# Nanobody mutations against a Deinococcus CheW-like protein

The target was a CheW-like domain-containing protein from Deinococcus.

Target sequence: MTRLERRAARLAAPLDAQRPPVNALLLRVAGEEYAAPLAQLLEILPANLTALPRTAPHVAGLQVVRGELLGVLRADVLLTGRAHPPPRPGRVLVTAAGAGTCGLLVDDATDLVWVDDQLQPAPFHSPGVSGLTAAGLAVLDLHRLLHALPAPWRPAP

Starting nanobody, numbered sequentially along the chain: QVQLQESGGGLVQAGGSLRLSCAASGQTSGLNMTGWFRQAPGKEREFVALIFLSDGSKYYADSVQGRFTISRDNAETTVYLQMNSLKPEDTAVYYCAARLRGEDPPDGAFAYWGQGTQVTVSS

Computed backbone of the complex, before any changes:
Amino acid sequence: MTRLERRAARLAAPLDAQRPPVNALLLRVAGEEYAAPLAQLLEILPANLTALPRTAPHVAGLQVVRGELLGVLRADVLLTGRAHPPPRPGRVLVTAAGAGTCGLLVDDATDLVWVDDQLQPAPFHSPGVSGLTAAGLAVLDLHRLLHALPAPWRPAP
Amino acid sequence: QVQLQESGGGLVQAGGSLRLSCAASGQTSGLNMTGWFRQAPGKEREFVALIFLSDGSKYYADSVQGRFTISRDNAETTVYLQMNSLKPEDTAVYYCAARLRGEDPPDGAFAYWGQGTQVTVSS
């Protein structure tokens, strides 16, 4: 279906069937912008982490959420392969991870945007990137970003 | 299983104010975000404001930044949109939308929508 046909279908549909005009949260990680689908976000938290000793570079630490421990991973390491100095204060995105939840530490969450469902392939394999918008904005899949990681913590229920 | 009802719309002169309410009922204990959207005749629905209920983070469309304020009343599961300095361009049907924590709706971020309330700003 072409973009014109999709737009025409949206305008002809009953109001309760129309897609929302935003579907993604614009993030900043290590100086770059990414979009995370709102549908994959359970919540956003200000970062309040307890560091874990002797853990993998992608592990940011633990955060207490409603009396439960949330394991939190570094988005900069997962996306770029390198740790960067985190800005203060960071944000933690909470998403589903297997039977529980996991947090993802990002530098900031700055805006809400609409991301089209037709993405261009990323030029290199990048775990957790679904593709690029026409403007070159990388769109994340938070579940895939977390999929291949060993977790030294327990997911929250 | 969550129902949303907007109220507070009406006719107002340019420069005036209105306060919209979105009352949630049903199984509301897991609400994680609530937003306001609007649609003028013949135009696509546009984003107005959103609040994440877990930390109170608020996001606004550029067109309303500094004029509109989203807030909530924790005692009543009601989310408000205070609209100040209204302009004729703000004329639209305003909808509230919400999502429960733990939901993964197939069409996007919002599973529940209200029926809308009309706001008309005359010049």

All structures and effects on binding described here were computed, and none has been tested by experiment.

1. The first candidate carried Tyr59His in CDR2, and the predicted verdict was strongly destabilizing for binding. In the starting design, the binder's Tyr59 lay against target residues Leu25, Thr110, Asp111 and Leu112 and hydrogen-bonded to the backbone of target Ala109. With histidine there, the nanobody could not be placed reliably on the target. The shorter, more polar ring probably could not cover that surface and also reach the backbone. The starting design remained the parent sequence.

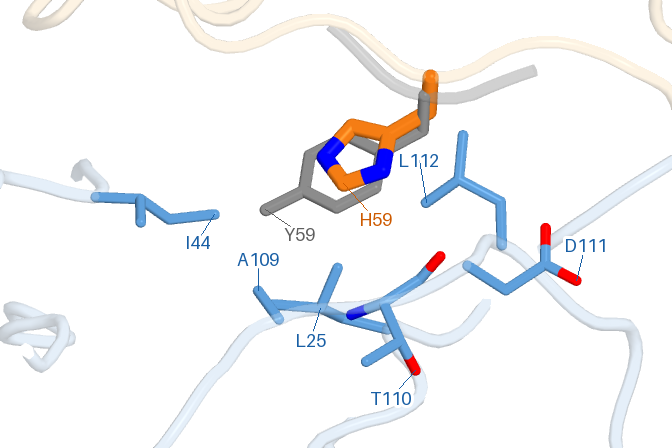
Tyr59His, with the old side chain in gray, the new one in orange, and target residues including Leu25, Ala109 and Leu112 in blue. In every panel, a dashed line is a polar contact in that particular model; the text counts only contacts that most of the models share.

2. Swapping in Met33Ile in CDR1 and Ser54Asn in CDR2 left the nanobody a far weaker predicted binder. Its Met33 had only grazed target Leu38, while Ser54 had rested against target Glu43 and hydrogen-bonded to the backbone of Ile44. The candidate gave no trustworthy complex to inspect. Either the branched isoleucine or the larger amide might have fitted poorly, but their effects could not be separated, and both were dropped.

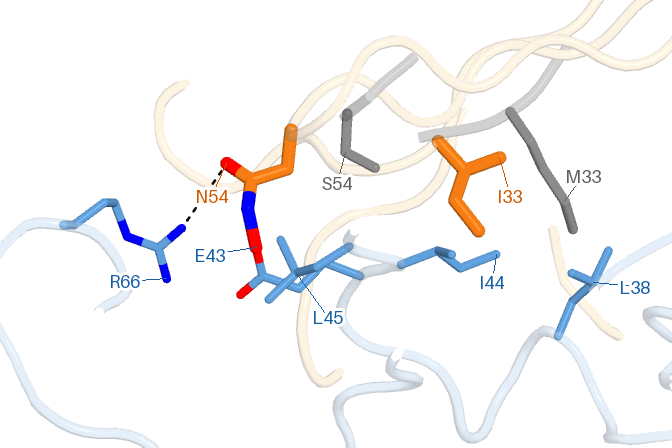
Met33Ile and Ser54Asn beside target Leu38, Glu43, Ile44, Leu45 and Arg66.

3. Predicted binding, given Arg101Tyr in CDR3, stayed about level. The binder's Arg101 had sat close to another positive charge, target Arg66. Tyrosine removed that pairing and leaned on target Leu42, but elsewhere the binder's Phe110 lost its contact with target Pro20. The gains and losses may have cancelled, or the repulsion may have cost little in the first place. The parent sequence kept its arginine.

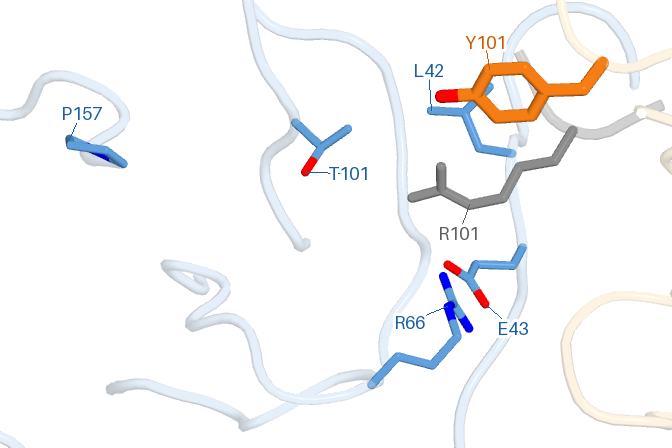
Arg101Tyr with target residues including Leu42, Glu43 and Arg66.

4. What Arg101His did to computed binding, relative to the parent sequence, was reduce it sharply. No dependable binding mode emerged, so the contacts could not explain the result. Histidine, being mostly neutral, should have relieved the repulsion from target Arg66 much as tyrosine did. Taken together, these mutations suggested that removing the charge was not enough to help, and that the size or shape of the replacement mattered. Histidine was not retained.

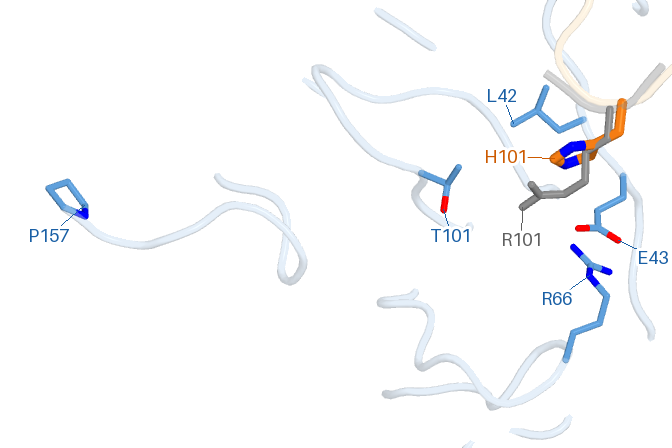
Arg101His shown near Leu42, Glu43 and Arg66 of the target.

5. This candidate combined Tyr59Asp in CDR2 with Gly102Ser in CDR3, and the modelled verdict was strongly destabilizing for binding. The binder's Gly102 had only brushed target Leu42, whereas Tyr59 had spanned the patch around target Leu25 and Leu112. The mutant could not be positioned with any certainty. Trading a broad ring for a short carboxylate seemed the likelier cause, in view of Tyr59His, although the serine may also have disturbed CDR3. Neither mutation went forward.

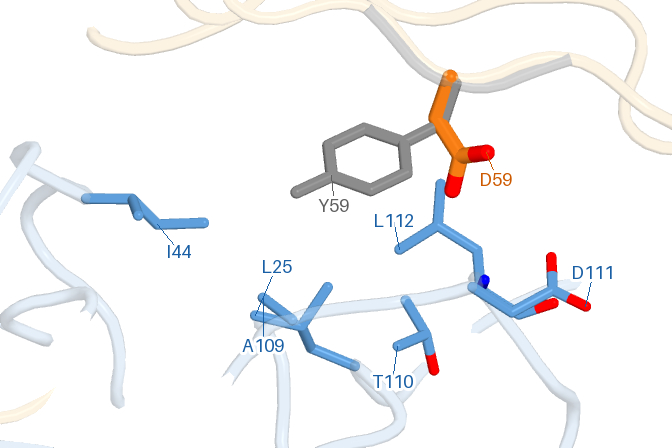
Tyr59Asp overlaid on the parent's pose, with target Leu25, Ile44 and Ala109 through Leu112.

6. Introducing Ser57Gly in CDR2 made the nanobody a weaker predicted binder. The serine had hydrogen-bonded to target Arg91, and glycine made no consistent contact. The binder also lost the salt bridge from its Asp55 to target Arg91, the hydrogen bond from Tyr59 to target Ala109, and the contact of Phe110 with target Pro20. Such scattered losses suggested that a more flexible CDR2 had loosened the fit. The parent sequence was unchanged.

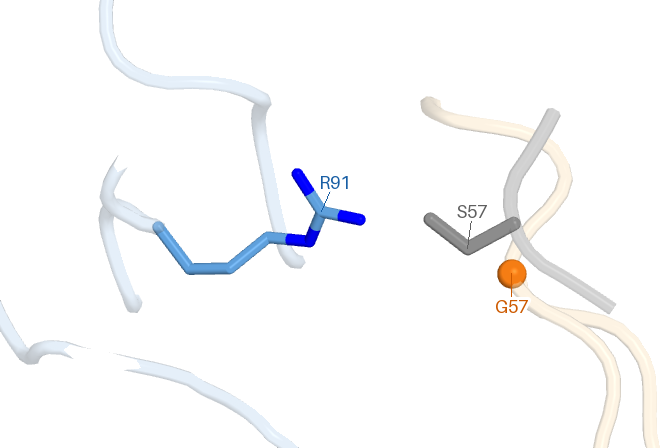
Ser57Gly next to target Arg91.

7. With Asn32Val in CDR1, predicted binding rose. The asparagine had hydrogen-bonded to the backbone of target Leu42, and valine instead made a nonpolar contact with that leucine. The gain came even though the binder's Phe110 lost touch with target Pro20. An amide must shed water to form an interfacial hydrogen bond, so covering the leucine with a hydrophobic group was plausibly the better bargain. This candidate became the parent sequence.

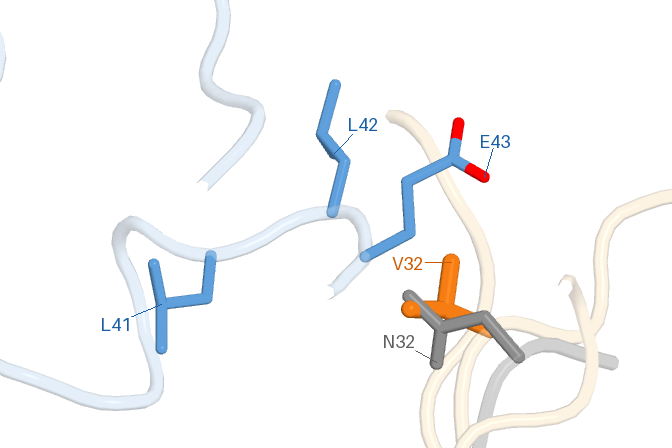
Asn32Val alongside target Leu41, Leu42 and Glu43.

8. The computed effect of Asp55Ser in CDR2 together with Ala109Pro in CDR3 was to improve binding greatly. In the parent sequence, Asp55 had lain against target Leu45 and Pro46. Ser55 instead hydrogen-bonded to the backbone of target Ile44, and the binder's Ser57 now did the same. Pro109 kept the alanine's contact with target Leu38 and also reached Asn23, while the binder's Arg101 no longer sat near the charge of target Arg66. A smaller, neutral residue may have let CDR2 settle onto the target strand, and proline may have stiffened CDR3, but neither mutation was tried alone. Both were carried forward.

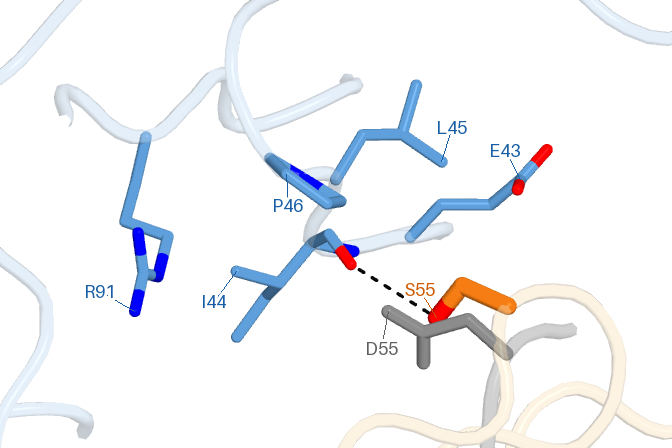
Asp55Ser with target Glu43 through Pro46 and Arg91.

9. The next candidate paired Ser57Asp in CDR2 with Pro105Val in CDR3, and was predicted to destabilize binding severely. Ser57 had bonded to the backbone of target Ile44, whereas aspartate only skimmed Ile44, Leu45 and Arg91, forming no salt bridge with the arginine. The binder's Tyr59 also lost its hydrogen bond to target Ala109 and its contact with Thr110. Binder position 105 had no lasting contact as either residue, which pointed toward the aspartate, though an indirect effect through CDR3 remained possible. Both mutations were discarded.

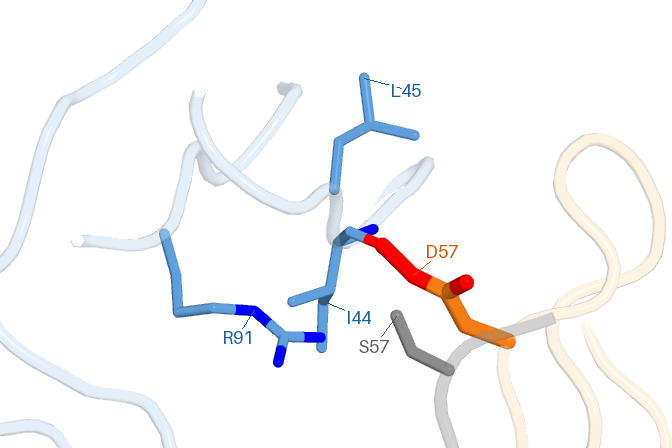
Ser57Asp and the target's Ile44, Leu45 and Arg91.

10. Swapping in Ser54Lys and Ser57Thr, both in CDR2, left the nanobody a stronger predicted binder. Ser54 had touched target Glu43 and, in this parent sequence, hydrogen-bonded to Arg66. Lysine gave up that bond and lay along both residues, without a modelled salt bridge to the glutamate. Thr57 preserved the hydrogen bond to the backbone of target Ile44 and added packing against that residue, presumably through its methyl group. The binder's Phe52 also gained contact with target Leu42. A snugger fit along this strand probably explained the improvement, and the pair entered the parent sequence with the credit undivided.

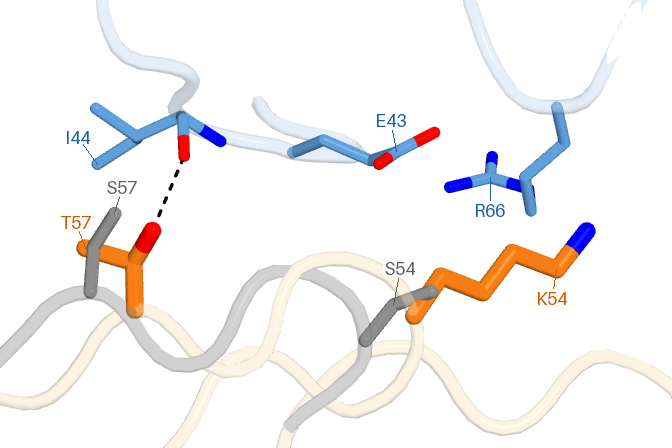
Ser54Lys and Ser57Thr beside target Glu43, Ile44 and Arg66.

11. Modelled binding, given Phe52His in CDR2 and Pro109Gln in CDR3, dropped steeply. The binder's Phe52 had covered target Leu41, Leu42, Glu43 and Ile44, and Pro109 had fitted against target Asn23 and Leu38. No credible complex was obtained for the mutant. Each mutation put a polar side chain in place of a nonpolar ring, so either could have been responsible. Neither was kept.

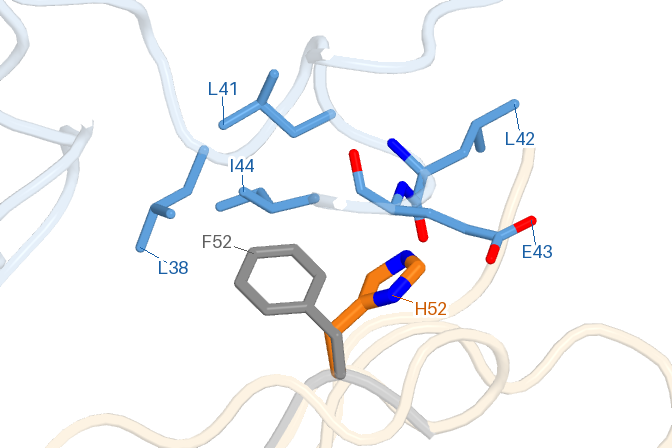
Phe52His overlaid on the parent's pose, with target Leu38 and Leu41 through Ile44.

12. What Phe52Arg did to predicted binding was reduce it drastically. Again the nanobody found no reliable placement, but here the loss could be assigned to position 52 alone. A flexible, charged arginine was probably a poor substitute for a flat hydrophobic ring among target Leu41, Leu42 and Ile44. That reading also fitted the preceding histidine candidate, without clearing Pro109Gln of blame. Phe52 stayed in the parent sequence.

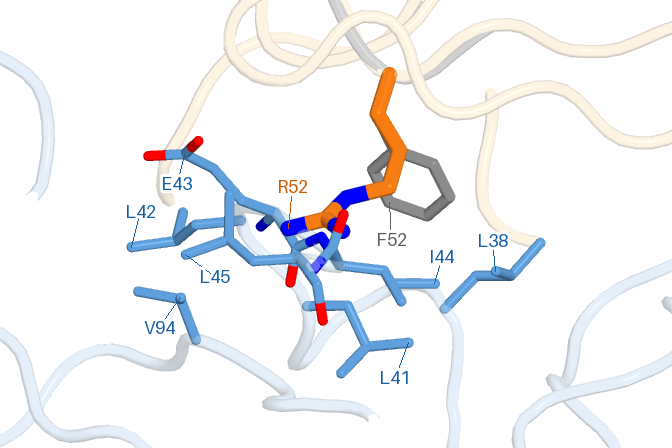
Phe52Arg overlaid on the parent's pose, with target Leu38, Leu41 through Leu45, and Val94.

13. For Val32Thr in CDR1 with Asp104Tyr in CDR3, the computed verdict was destabilizing for binding. Threonine still met target Leu42, as valine had. Tyr104 settled against target Ala39, which the aspartate had scarcely reached, and the binder's Pro109 gained contact there too. In CDR2, however, Phe52 lost target Leu42 and Lys54 lost target Glu43. The extra packing at Ala39 apparently did not make up for a looser hold on the strand. A hydroxyl beside the leucine may have contributed, though this was not isolated. The pair was set aside.

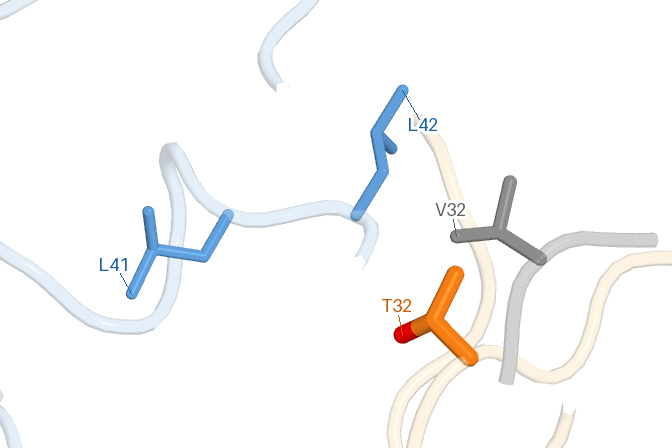
Val32Thr near target Leu41 and Leu42.

14. Putting Ser55Met into CDR2 gave a weaker predicted binder. The serine's hydrogen bond to the backbone of target Ile44 disappeared. Methionine instead spread over target Glu43, Leu45 and Arg66, and bonded to Glu43 through its own backbone. Target Arg66 also gained a hydrogen bond to the backbone of binder Lys54 and a salt bridge with binder Glu76, while the binder's Phe47 reached target Pro21. These new contacts did not account for the decline; perhaps the bulky side chain shifted the loop from a better position that serine had secured. Ser55 was retained.

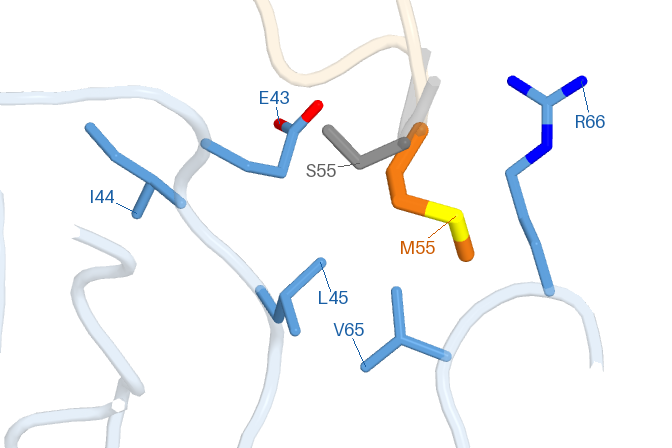
Ser55Met among target Glu43, Ile44, Leu45, Val65 and Arg66.

15. With Val32Ala in CDR1, predicted binding fell a long way. Valine had sat against target Leu42, and the shorter alanine hardly reached it. Alongside the asparagine and threonine results, this suggested that the position needed a side chain both nonpolar and large enough to meet the leucine. Alanine offered neither valine's packing nor asparagine's hydrogen bond, and the parent sequence kept valine.

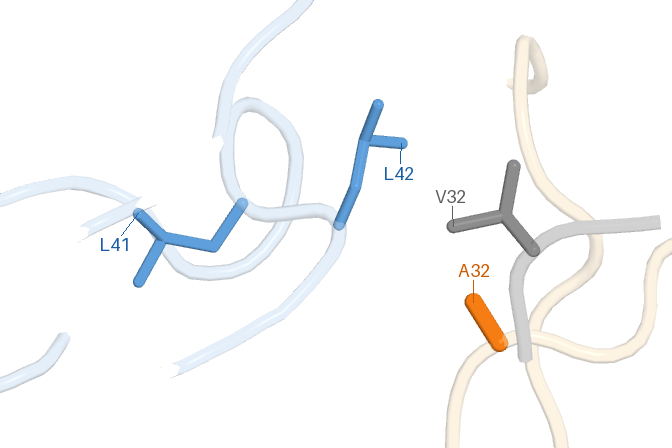
Val32Ala with Leu41 and Leu42 of the target.

16. The modelled effect of Phe110Trp in CDR3, relative to the parent sequence, was to reduce binding. The phenylalanine had made only glancing contact with target Val22 and Leu38. Tryptophan rested on target Pro20 and hydrogen-bonded to the backbone of Val22, and the binder's Arg99 gained a bond to the backbone of target Leu41. The contacts looked favorable and left the outcome unexplained. The mutation was not adopted.

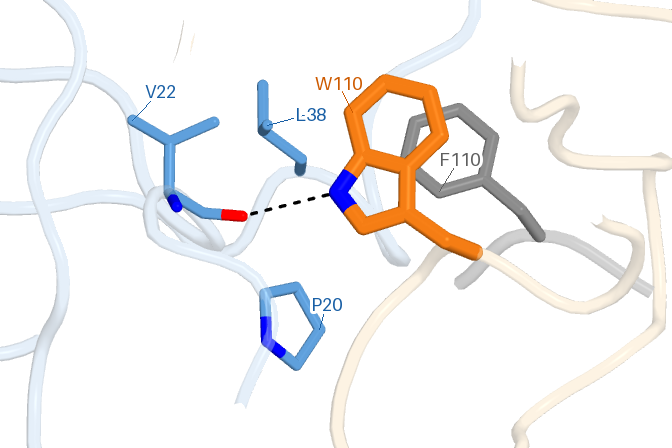
Phe110Trp beside target Pro20, Val22 and Leu38.

The best design overall was candidate 10, which differed from the start by Asn32Val, Ser54Lys, Asp55Ser, Ser57Thr and Ala109Pro. It was predicted to bind far better than the starting nanobody, and its interface was modelled with confidence.

Final sequence: QVQLQESGGGLVQAGGSLRLSCAASGQTSGLVMTGWFRQAPGKEREFVALIFLKSGTKYYADSVQGRFTISRDNAETTVYLQMNSLKPEDTAVYYCAARLRGEDPPDGPFAYWGQGTQVTVSS

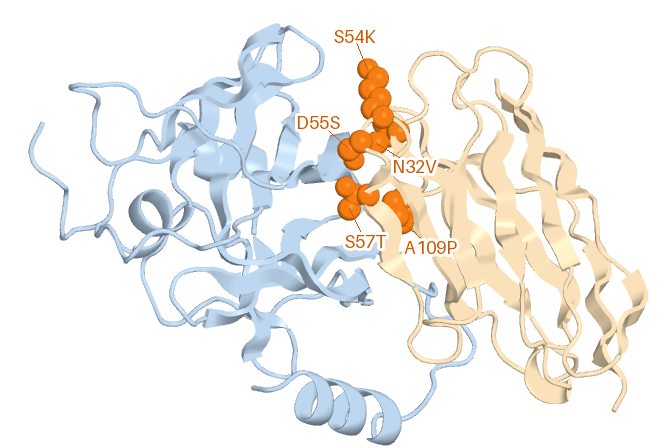
The whole final complex, with the target in pale blue, the binder in pale orange, and the side chains that differ from the start as orange spheres.

The predictions favored a binder that fitted closely along the target's Leu41 to Ile44 stretch. On the binder, this meant a hydrophobic aromatic ring at Phe52, a medium-sized nonpolar side chain at Val32, and small hydroxyl residues at 55 and 57 to bond with the backbone of target Ile44. Tyr59 held the neighboring patch around target Leu25 and Leu112, combining a broad ring with a hydrogen bond to the target backbone. Lys54 against target Glu43 and Arg66, and Pro109 against target Asn23 and Leu38, belonged to the favored design, although like Ser55 and Thr57 they were introduced only in pairs.

Unmutated binder residues supplied much of the remaining interface, and their preferences went unexplored. In the framework, Phe37, Arg45 and Phe47 together covered target Pro21, Val22 and Leu112, Glu44 met target Leu15 to Ala17, and Asp62 formed salt bridges with target Arg3 and Arg7. In CDR3, Arg99 bonded to the backbone of target Ala39.

The predictions disfavored arginine at binder position 52, histidine at 59 or 101, alanine at 32, glycine at 57, and the extra bulk of methionine at 55 or tryptophan at 110. Aspartate at 57 or 59 was also suspect, on the evidence of paired mutations. Added contacts did not reliably improve predicted binding, and the favored designs kept Phe52 and Tyr59 in place while refining the fit around them.